# An antibody Fv against a DUF1488 domain-containing protein

The binder covers a surface made mostly of strands and loops, where aromatic side chains lie among acidic and basic ones. This surface belongs to a DUF1488 domain-containing protein from a Deltaproteobacteria bacterium.

Target sequence: MDVEFGADEWFDHQRRKIVWFSAVVDEKCIDCGISIEALADHFGAFHDNPLPAFRNHRERIREVAARLIRERRFEDDGTIVIRSADLLQH

Starting Fv: VH: QVQLQQPGAELVMPGASVKLSCKASGYTSTGFYFHWVKQRPGEGLEWIGEIDSFYGEINDNQKFKGKATLTVDKSSSTAYMQLSSLTSEDSAVYYCARSTSPASGGFTMDYWGQGTSVTVSS VL: DIQMTQSPSSLSASLGGKVTITCKASQDIDNQLAWYQHKPGKGPRLLIHYASRLQPGIPSRFSGSGSGRDYSFSISNLEPVDIATYYCLQYYDVDTFGAGTKLELK

Co-folded model of the target and the binder:
């Protein structure tokens, strides 16, 4: 399963406090995100401006998202959301 | 393709409440939001708030706290906004809109209803 | 709250011409800015998201640019169908519209 990622990320400041990005698998888009809590705990993110921390660790975050996709660990809404626990797994 | 259906007009009495509906038709993907936007005659657009179509979580403009109450009926894909204690300041067109999924690059409103014109009689 | 200052409030321009509308945010919004077209009797239409990205089906004569706090929107080769009111929207935190720019053709 080849997982590719879109170039952009967005901070969902007012909704779920998630930095969102996109993955593409077999030409289908998957909504991926990482919680601000996980970014702060593992990558030093600031709560009001988490995008620099995301950008500095983008490849690691993408690797975790790809793992969750391969393991079929989708949220009930069909998204992939990386939480702190997912960053402790090898 | 999602379409958003709103009733065309509501005539209501001062001090009453009105419940506006917005029905999404067609299959909807998970992870989208219903938004509500107000426009008074001759004025600009004003964002009221949003509600998650799946989880029901709300983010709203504090200006409308106590005025607007957002709910969603997931089984019918219908969002509701109740406006309470109506005054002439509440006479406006109220749009519902949907933000696209995050994967499409859209946290912003890309599908809009045609609006419901609310008139609070004097 | 993030405040959006949109300028000008109204424009009058000739067919085939070019107009530019600006929006300034009260803080950095990291390109989370959209441009909407609104005609009476219809719902608003999304033209541009993420400051500069055209929505599918929007003609390339519409463009957006900017970063940080300062954003611009332009229409080139103006057509009669472009008569509308145009709004910026920041969606970084507590969605906020600019006051709008009413475009008229001479």
């Amino acid at each position: 399963m080849d997982v590719e990622f879109g170039a952009d990320e967005w901070f969902d400041h007012q909704r779920r406090k998630i930095v969102w990005f996109s993955a593409v698998v077999d030409e289908k888009c998957i909504d991926c995100g990482i919680s601000i809590e996980a970014l702060a705990d593992h990558f030093g993110a600031f709560h009001d401006n988490p995008l620099p921390a995301f950008r500095n660790h983008r490849e690691r975050i993408r690797e975790v998202a790809a793992r969750l996709i391969r393991e079929r660990r989708f949220e009930d809404d069909g998204t992939i959301v990386i939480r702190s626990a997912d960053l402790l797994q090898h | 393709q999602v379409q958003l259906q709103q009733p065309g007009a509501e005539l209501v009495m001062p001090g009453a409440s009105v419940k506006l509906s917005c029905k999404a038709s067609g299959y909807t993907s998970t992870g989208f939001y219903f938004h509500w936007v107000k426009q008074r005659p001759g004025e600009g657009l004003e964002w009221i708030g949003e509600i998650d179509s799946f989880y029901g979580e709300i983010n709203d403009n504090q200006k409308f706290k106590g005025k607007a109450t957002l709910t969603v009926d997931k089984s019918s894909s219908t969002a509701y906004m109740q406006l309470s204690s109506l005054t002439s300041e509440d006479s406006a067109v109220y749009y519902c809109a949907r933000s696209t999924s995050p994967a499409s690059g859209g946290f912003t409103m890309d599908y809009w209803g045609q609006g419901t014109s609310v008139t609070v009689s004097s | 709250d993030i405040q959006m200052t949109q300028s000008p409030s109204s424009l009058s321009a000739s067919l085939g011409g070019k107009v530019t509308i600006t929006c300034k945010a009260s803080q950095d919004i990291d390109n989370q800015l959209a441009w909407y077209q609104h005609k009476p009797g219809k719902g608003p239409r999304l033209l541009i998201h993420y400051a500069s990205r055209l929505q599918p089906g929007i003609p390339s004569r519409f463009s957006g640019s900017g970063s940080g706090r300062d954003y611009s929107f332009s229409i080139s080769n103006l057509e009669p169908v472009d008569i509308a009111t145009y709004y910026c929207l920041q969606y970084y935190d507590v969605d906020t519209f600019g006051a709008g720019t009413k475009l008229e053709l001479k």

Binder residues are marked heavy or light and numbered sequentially along each chain. Every structure and every gain, loss or tie in affinity is computed rather than measured.

## The heavy-chain loops and CDR-L3

What does heavy Thr30Ala do in CDR-H1?

Prediction: Affinity is about the same, and the starting design remains the running best. Threonine rests against target Asp77, whereas alanine only grazes target Asp31 and Asp77, so the threonine's contact seems to add little here.

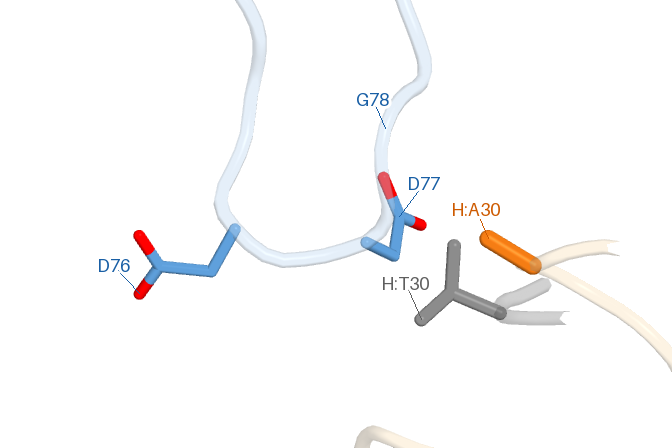
Heavy Thr30Ala, with the old side chain in gray, the new one in orange and target Asp76, Asp77 and Gly78 in blue. Throughout, dashed lines are the polar contacts of just the one model drawn; some don't hold up in repeat predictions, and the text doesn't count them.

What happens when heavy Ser104Arg puts a positive charge in CDR-H3?

Prediction: Affinity hardly changes, and serine stays. Neither residue keeps in contact with the target, so the charge finds no partner, although neighboring heavy Ala103 now touches target Ser22.

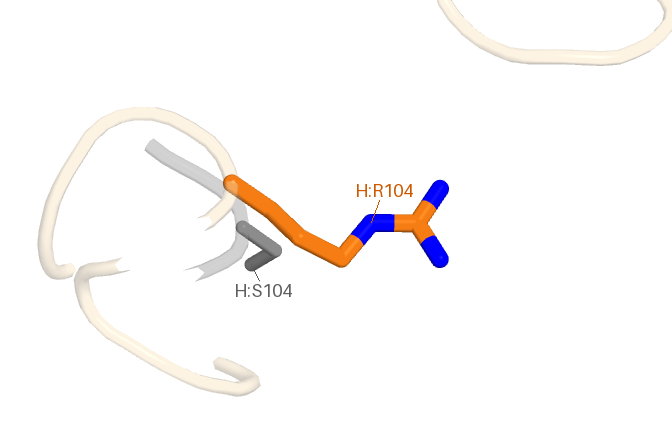
Heavy Ser104Arg, with no target residue near enough to draw.

How does a mutant combining heavy Gly31Tyr and light Tyr91Val fare?

Prediction: Affinity increases, and both mutations enter the running best. In CDR-H1, glycine only brushes target Asp77, while tyrosine lies against target Asp77 and Thr79 and hydrogen-bonds to target Arg16. In CDR-L3, light Tyr91 has no lasting contact, and valine just reaches target Arg15.

Heavy Ala103 also gains contact with target Ser22, heavy Phe107 meets target Arg15, and the light Tyr92 backbone bonds to target His13. The new tyrosine is a plausible contributor, but this mutant cannot separate the two mutations.

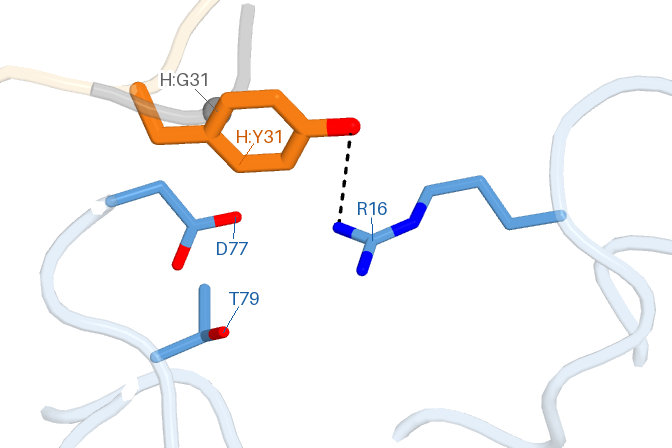
Heavy Gly31Tyr with target Arg16, Asp77 and Thr79.

## Loop positions away from the target

Does removing a CDR-H3 charge with heavy Asp110Ala matter?

Prediction: Affinity is higher, and the mutation is kept. Neither side chain touches the target. Light Asp95 gains a hydrogen bond to target Gln14, while the light Tyr92 backbone loses its bond to target His13, an exchange that does not clearly explain the gain.

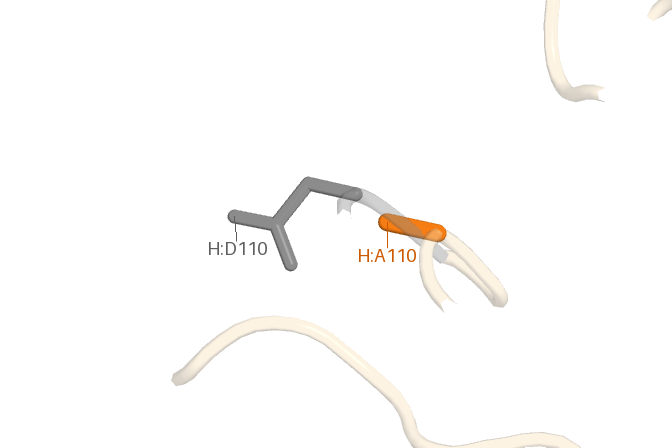
Heavy Asp110Ala, with no target residue in drawing range.

What about light Leu33Val in CDR-L1?

Prediction: Affinity is essentially unchanged, so leucine remains. The hydrophobic side chain becomes shorter, and neither version engages the target.

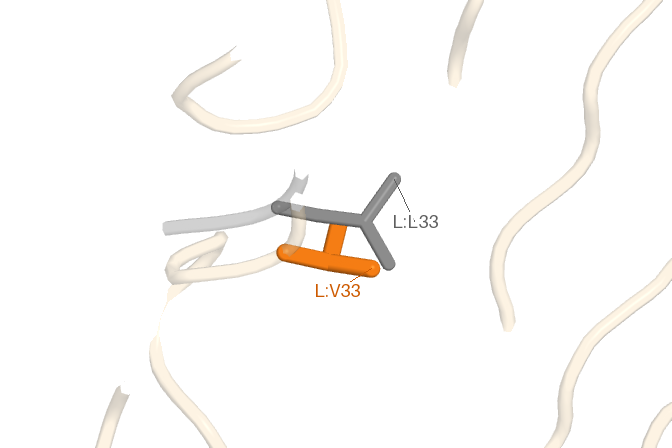
Light Leu33Val, with no target residue nearby.

What follows from adding a methyl group in CDR-H3 with heavy Ser99Thr?

Prediction: Affinity decreases, and the running best keeps serine. Neither residue has a persistent target contact, so the contacts leave the loss unexplained.

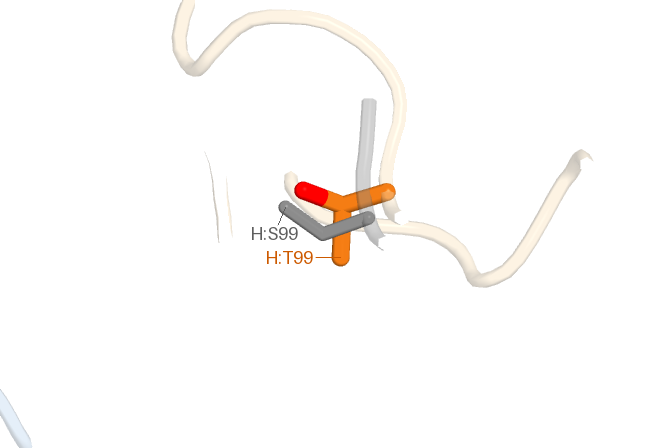
Heavy Ser99Thr, with no target residue close enough to show.

## Around target Gln14 and Arg15

How does light Asp93Gln in CDR-L3 compare?

Prediction: Affinity stays about level, and the mutation is dropped. Aspartate skims target His13 and Gln14, and glutamine skims only the latter. Light Asp95 loses its hydrogen bond to target Gln14, apparently at little cost.

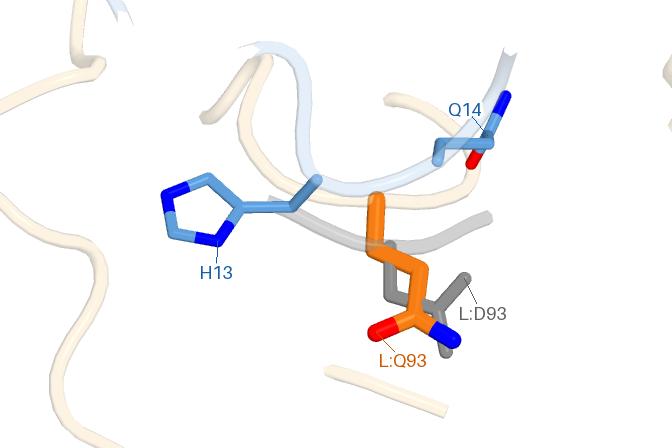
Light Asp93Gln beside target His13 and Gln14.

What does heavy Asn59Leu do in CDR-H2?

Prediction: Affinity is lower, so asparagine stays. Leucine presses against target Gln14 and Arg15, which asparagine only brushes, and light Asp95 loses its bond to target Gln14. A hydrophobic group may suit these polar neighbors poorly despite the closer contact.

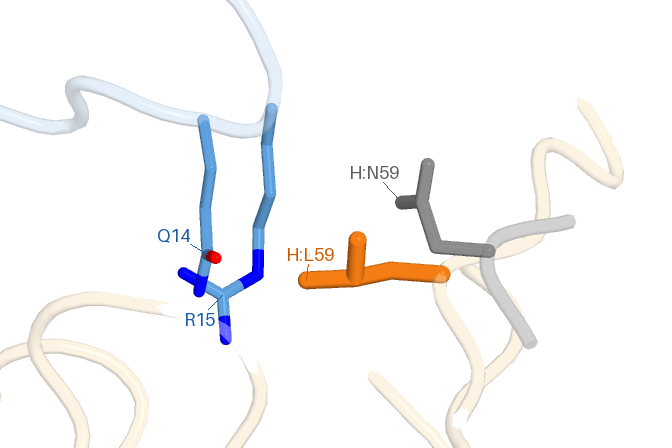
Heavy Asn59Leu beside target Gln14 and Arg15.

And heavy Glu50Tyr, in the same CDR?

Prediction: Affinity decreases, and glutamate is retained. It lies against target Arg15 and forms a salt bridge with it, whereas neutral tyrosine scarcely touches it. Heavy Tyr33 and Phe107 also lose contact with that arginine, and the heavy Ala103 backbone loses its bond to target Asp31.

Heavy Glu57 takes over the salt bridge, and light Gln32 and Tyr50 gain hydrogen bonds to target Trp10 and Arg55, respectively. These appear insufficient to replace the original arrangement around target Arg15.

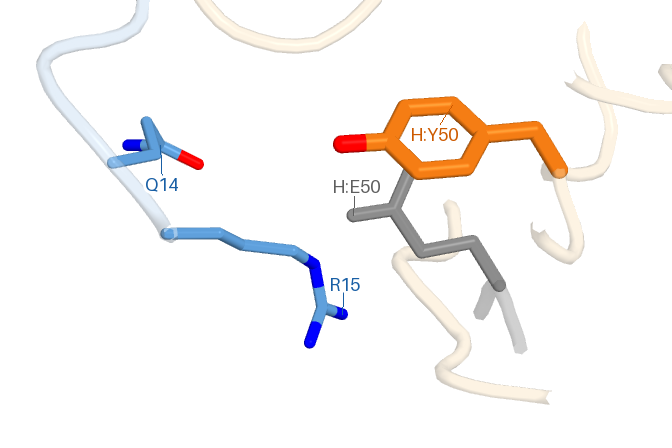
Heavy Glu50Tyr with target Gln14 and Arg15.

## The heavy-chain loops over the strands and acidic loop

What happens when heavy Ala103His enlarges a CDR-H3 side chain?

Prediction: This mutant has lower affinity and is set aside. Alanine fits against target Phe21, Ser22 and Asp31, with a backbone hydrogen bond to the aspartate. Histidine keeps that bond and adds another to the same residue, but trades target Phe21 and Ser22 for target Cys29. Heavy Ser101 loses its bond to target Asp31, while heavy Phe107 gains contact with target Trp20. The small side chain probably fits these strands better.

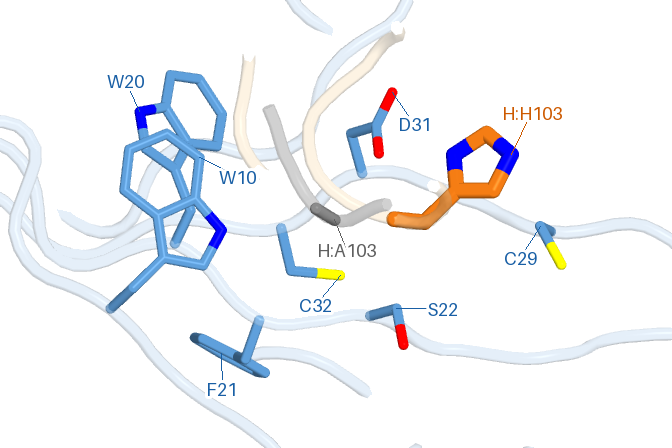
Heavy Ala103His among target Trp20, Phe21, Ser22, Cys29 and Asp31.

What comes of removing a CDR-H2 hydroxyl with heavy Ser53Ala?

Prediction: Affinity increases, making this the running best. Neither residue contacts the target, but heavy Tyr31 gains contact with target Thr79, and the heavy Pro102 backbone bonds to target Trp10. Light Asp95 loses its bond to target Gln14. The benefit may come indirectly, from how the loops settle.

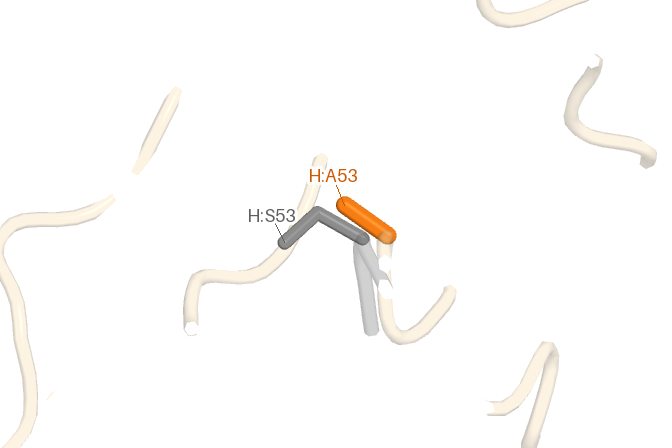
Heavy Ser53Ala, with no target residue within drawing distance.

How does heavy Ser99Thr fare on this running best?

Prediction: Affinity is higher, and threonine is carried forward. The position still lacks target contacts, though light Arg53 now leans on target Asp8. The same mutation lowers predicted affinity before heavy Ser53Ala is present, so its effect may depend on that background. The contacts do not show how.

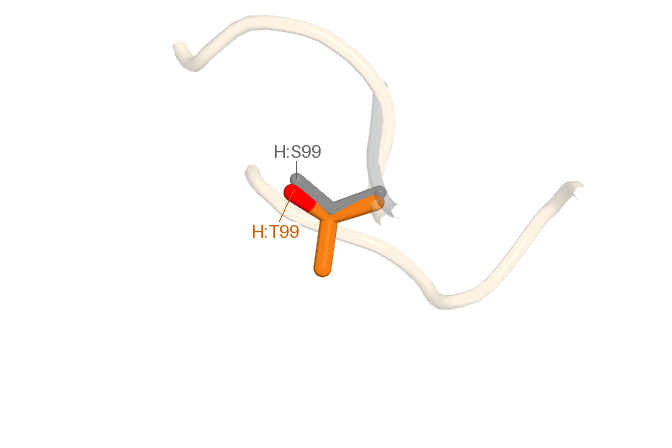
Heavy Ser99Thr, with no target residue near enough to appear.

What does reverting CDR-H1 with heavy Tyr31Gly do?

Prediction: Affinity decreases sharply, so tyrosine stays. Glycine gives up the hydrogen bond to target Arg16 and the packing against target Trp20, Asp77 and Thr79. Hydrogen bonds from heavy Tyr55 to target Asp77 and from heavy Pro102 to target Trp10 also disappear. Gains elsewhere, including a salt bridge between light Asp30 and target Arg55, do not compensate. This mutant isolates the tyrosine and supports a major role for it.

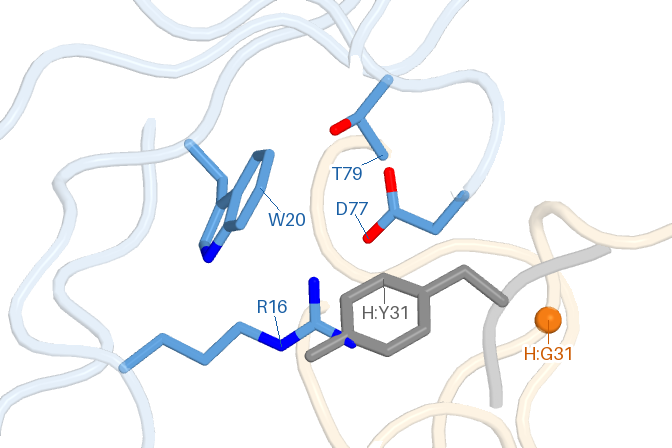
Heavy Tyr31Gly with target Arg16, Trp20, Asp77 and Thr79.

What is the effect of heavy Pro102Gly in CDR-H3?

Prediction: Affinity is far lower, and proline remains. Proline sits against target Trp20 and Asp31, and its backbone bonds to target Trp10. Glycine offers only a backbone bond to target Asp31. Heavy Phe107 picks up contact with target Trp20, while light Arg53 stops packing against target Asp8. Both the ring's surface and its stiffening of the loop probably matter.

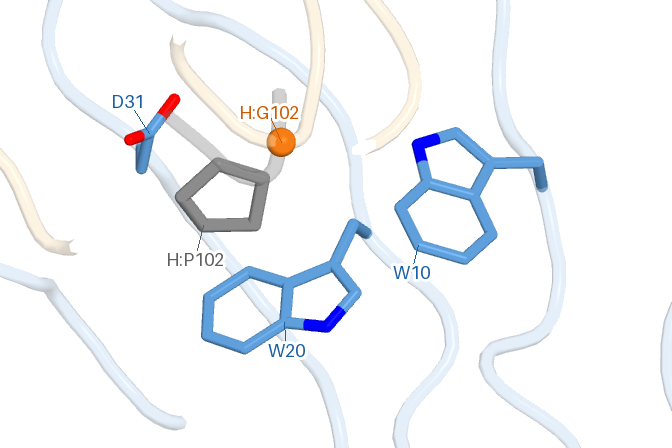
Heavy Pro102Gly with target Trp10, Trp20 and Asp31.

How does heavy Phe54Asn in CDR-H2 compare?

Prediction: Affinity decreases, leaving the running best unchanged. Phenylalanine spans target Asp76 and Asp77, while asparagine reaches only the latter. Even on this acidic loop, a broad ring seems more useful than a small polar amide.

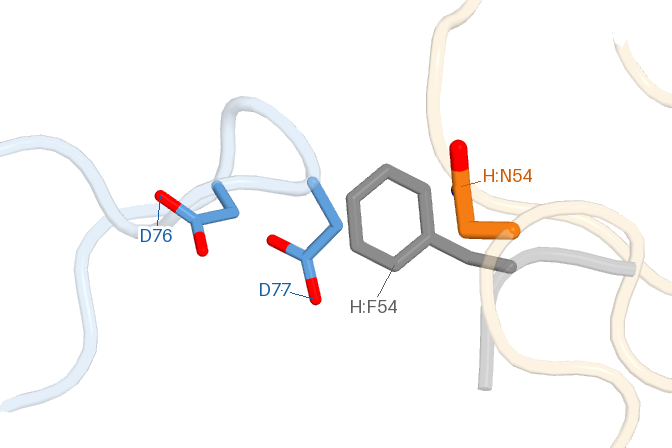
Heavy Phe54Asn beside target Asp76 and Asp77.

## The whole interface

The overall best carries heavy Gly31Tyr, Ser53Ala, Ser99Thr and Asp110Ala, together with light Tyr91Val. Its predicted affinity is far higher than that of the starting design, and its interface is modelled with confidence.

Final Fv: VH: QVQLQQPGAELVMPGASVKLSCKASGYTSTYFYFHWVKQRPGEGLEWIGEIDAFYGEINDNQKFKGKATLTVDKSSSTAYMQLSSLTSEDSAVYYCARTTSPASGGFTMAYWGQGTSVTVSS VL: DIQMTQSPSSLSASLGGKVTITCKASQDIDNQLAWYQHKPGKGPRLLIHYASRLQPGIPSRFSGSGSGRDYSFSISNLEPVDIATYYCLQVYDVDTFGAGTKLELK

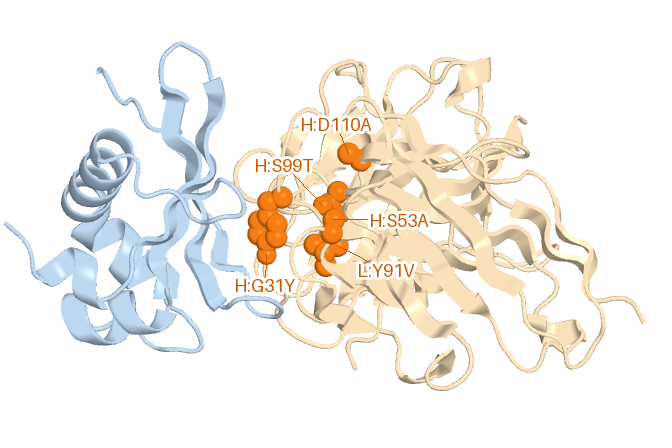
The final complex, with the target in pale blue, the binder in pale orange and the side chains that differ from the start as orange spheres.

The predictions favor aromatic rings over the target's acidic loop: tyrosine at heavy 31, which also reaches target Arg16, and phenylalanine at heavy 54. Against the strands they favor rigid proline at heavy 102 and small alanine at heavy 103. Near target Arg15 they prefer acidic heavy Glu50 and polar heavy Asn59.

Away from the target, they favor alanine at heavy 53 and 110, with threonine at heavy 99 only alongside heavy Ala53. Light Val91 bonds through its backbone to target Gln14, but its own contribution is untested. Above all, the predictions argue against glycine at heavy 31 or 102, and also against tyrosine at heavy 50, asparagine at heavy 54, leucine at heavy 59 and histidine at heavy 103.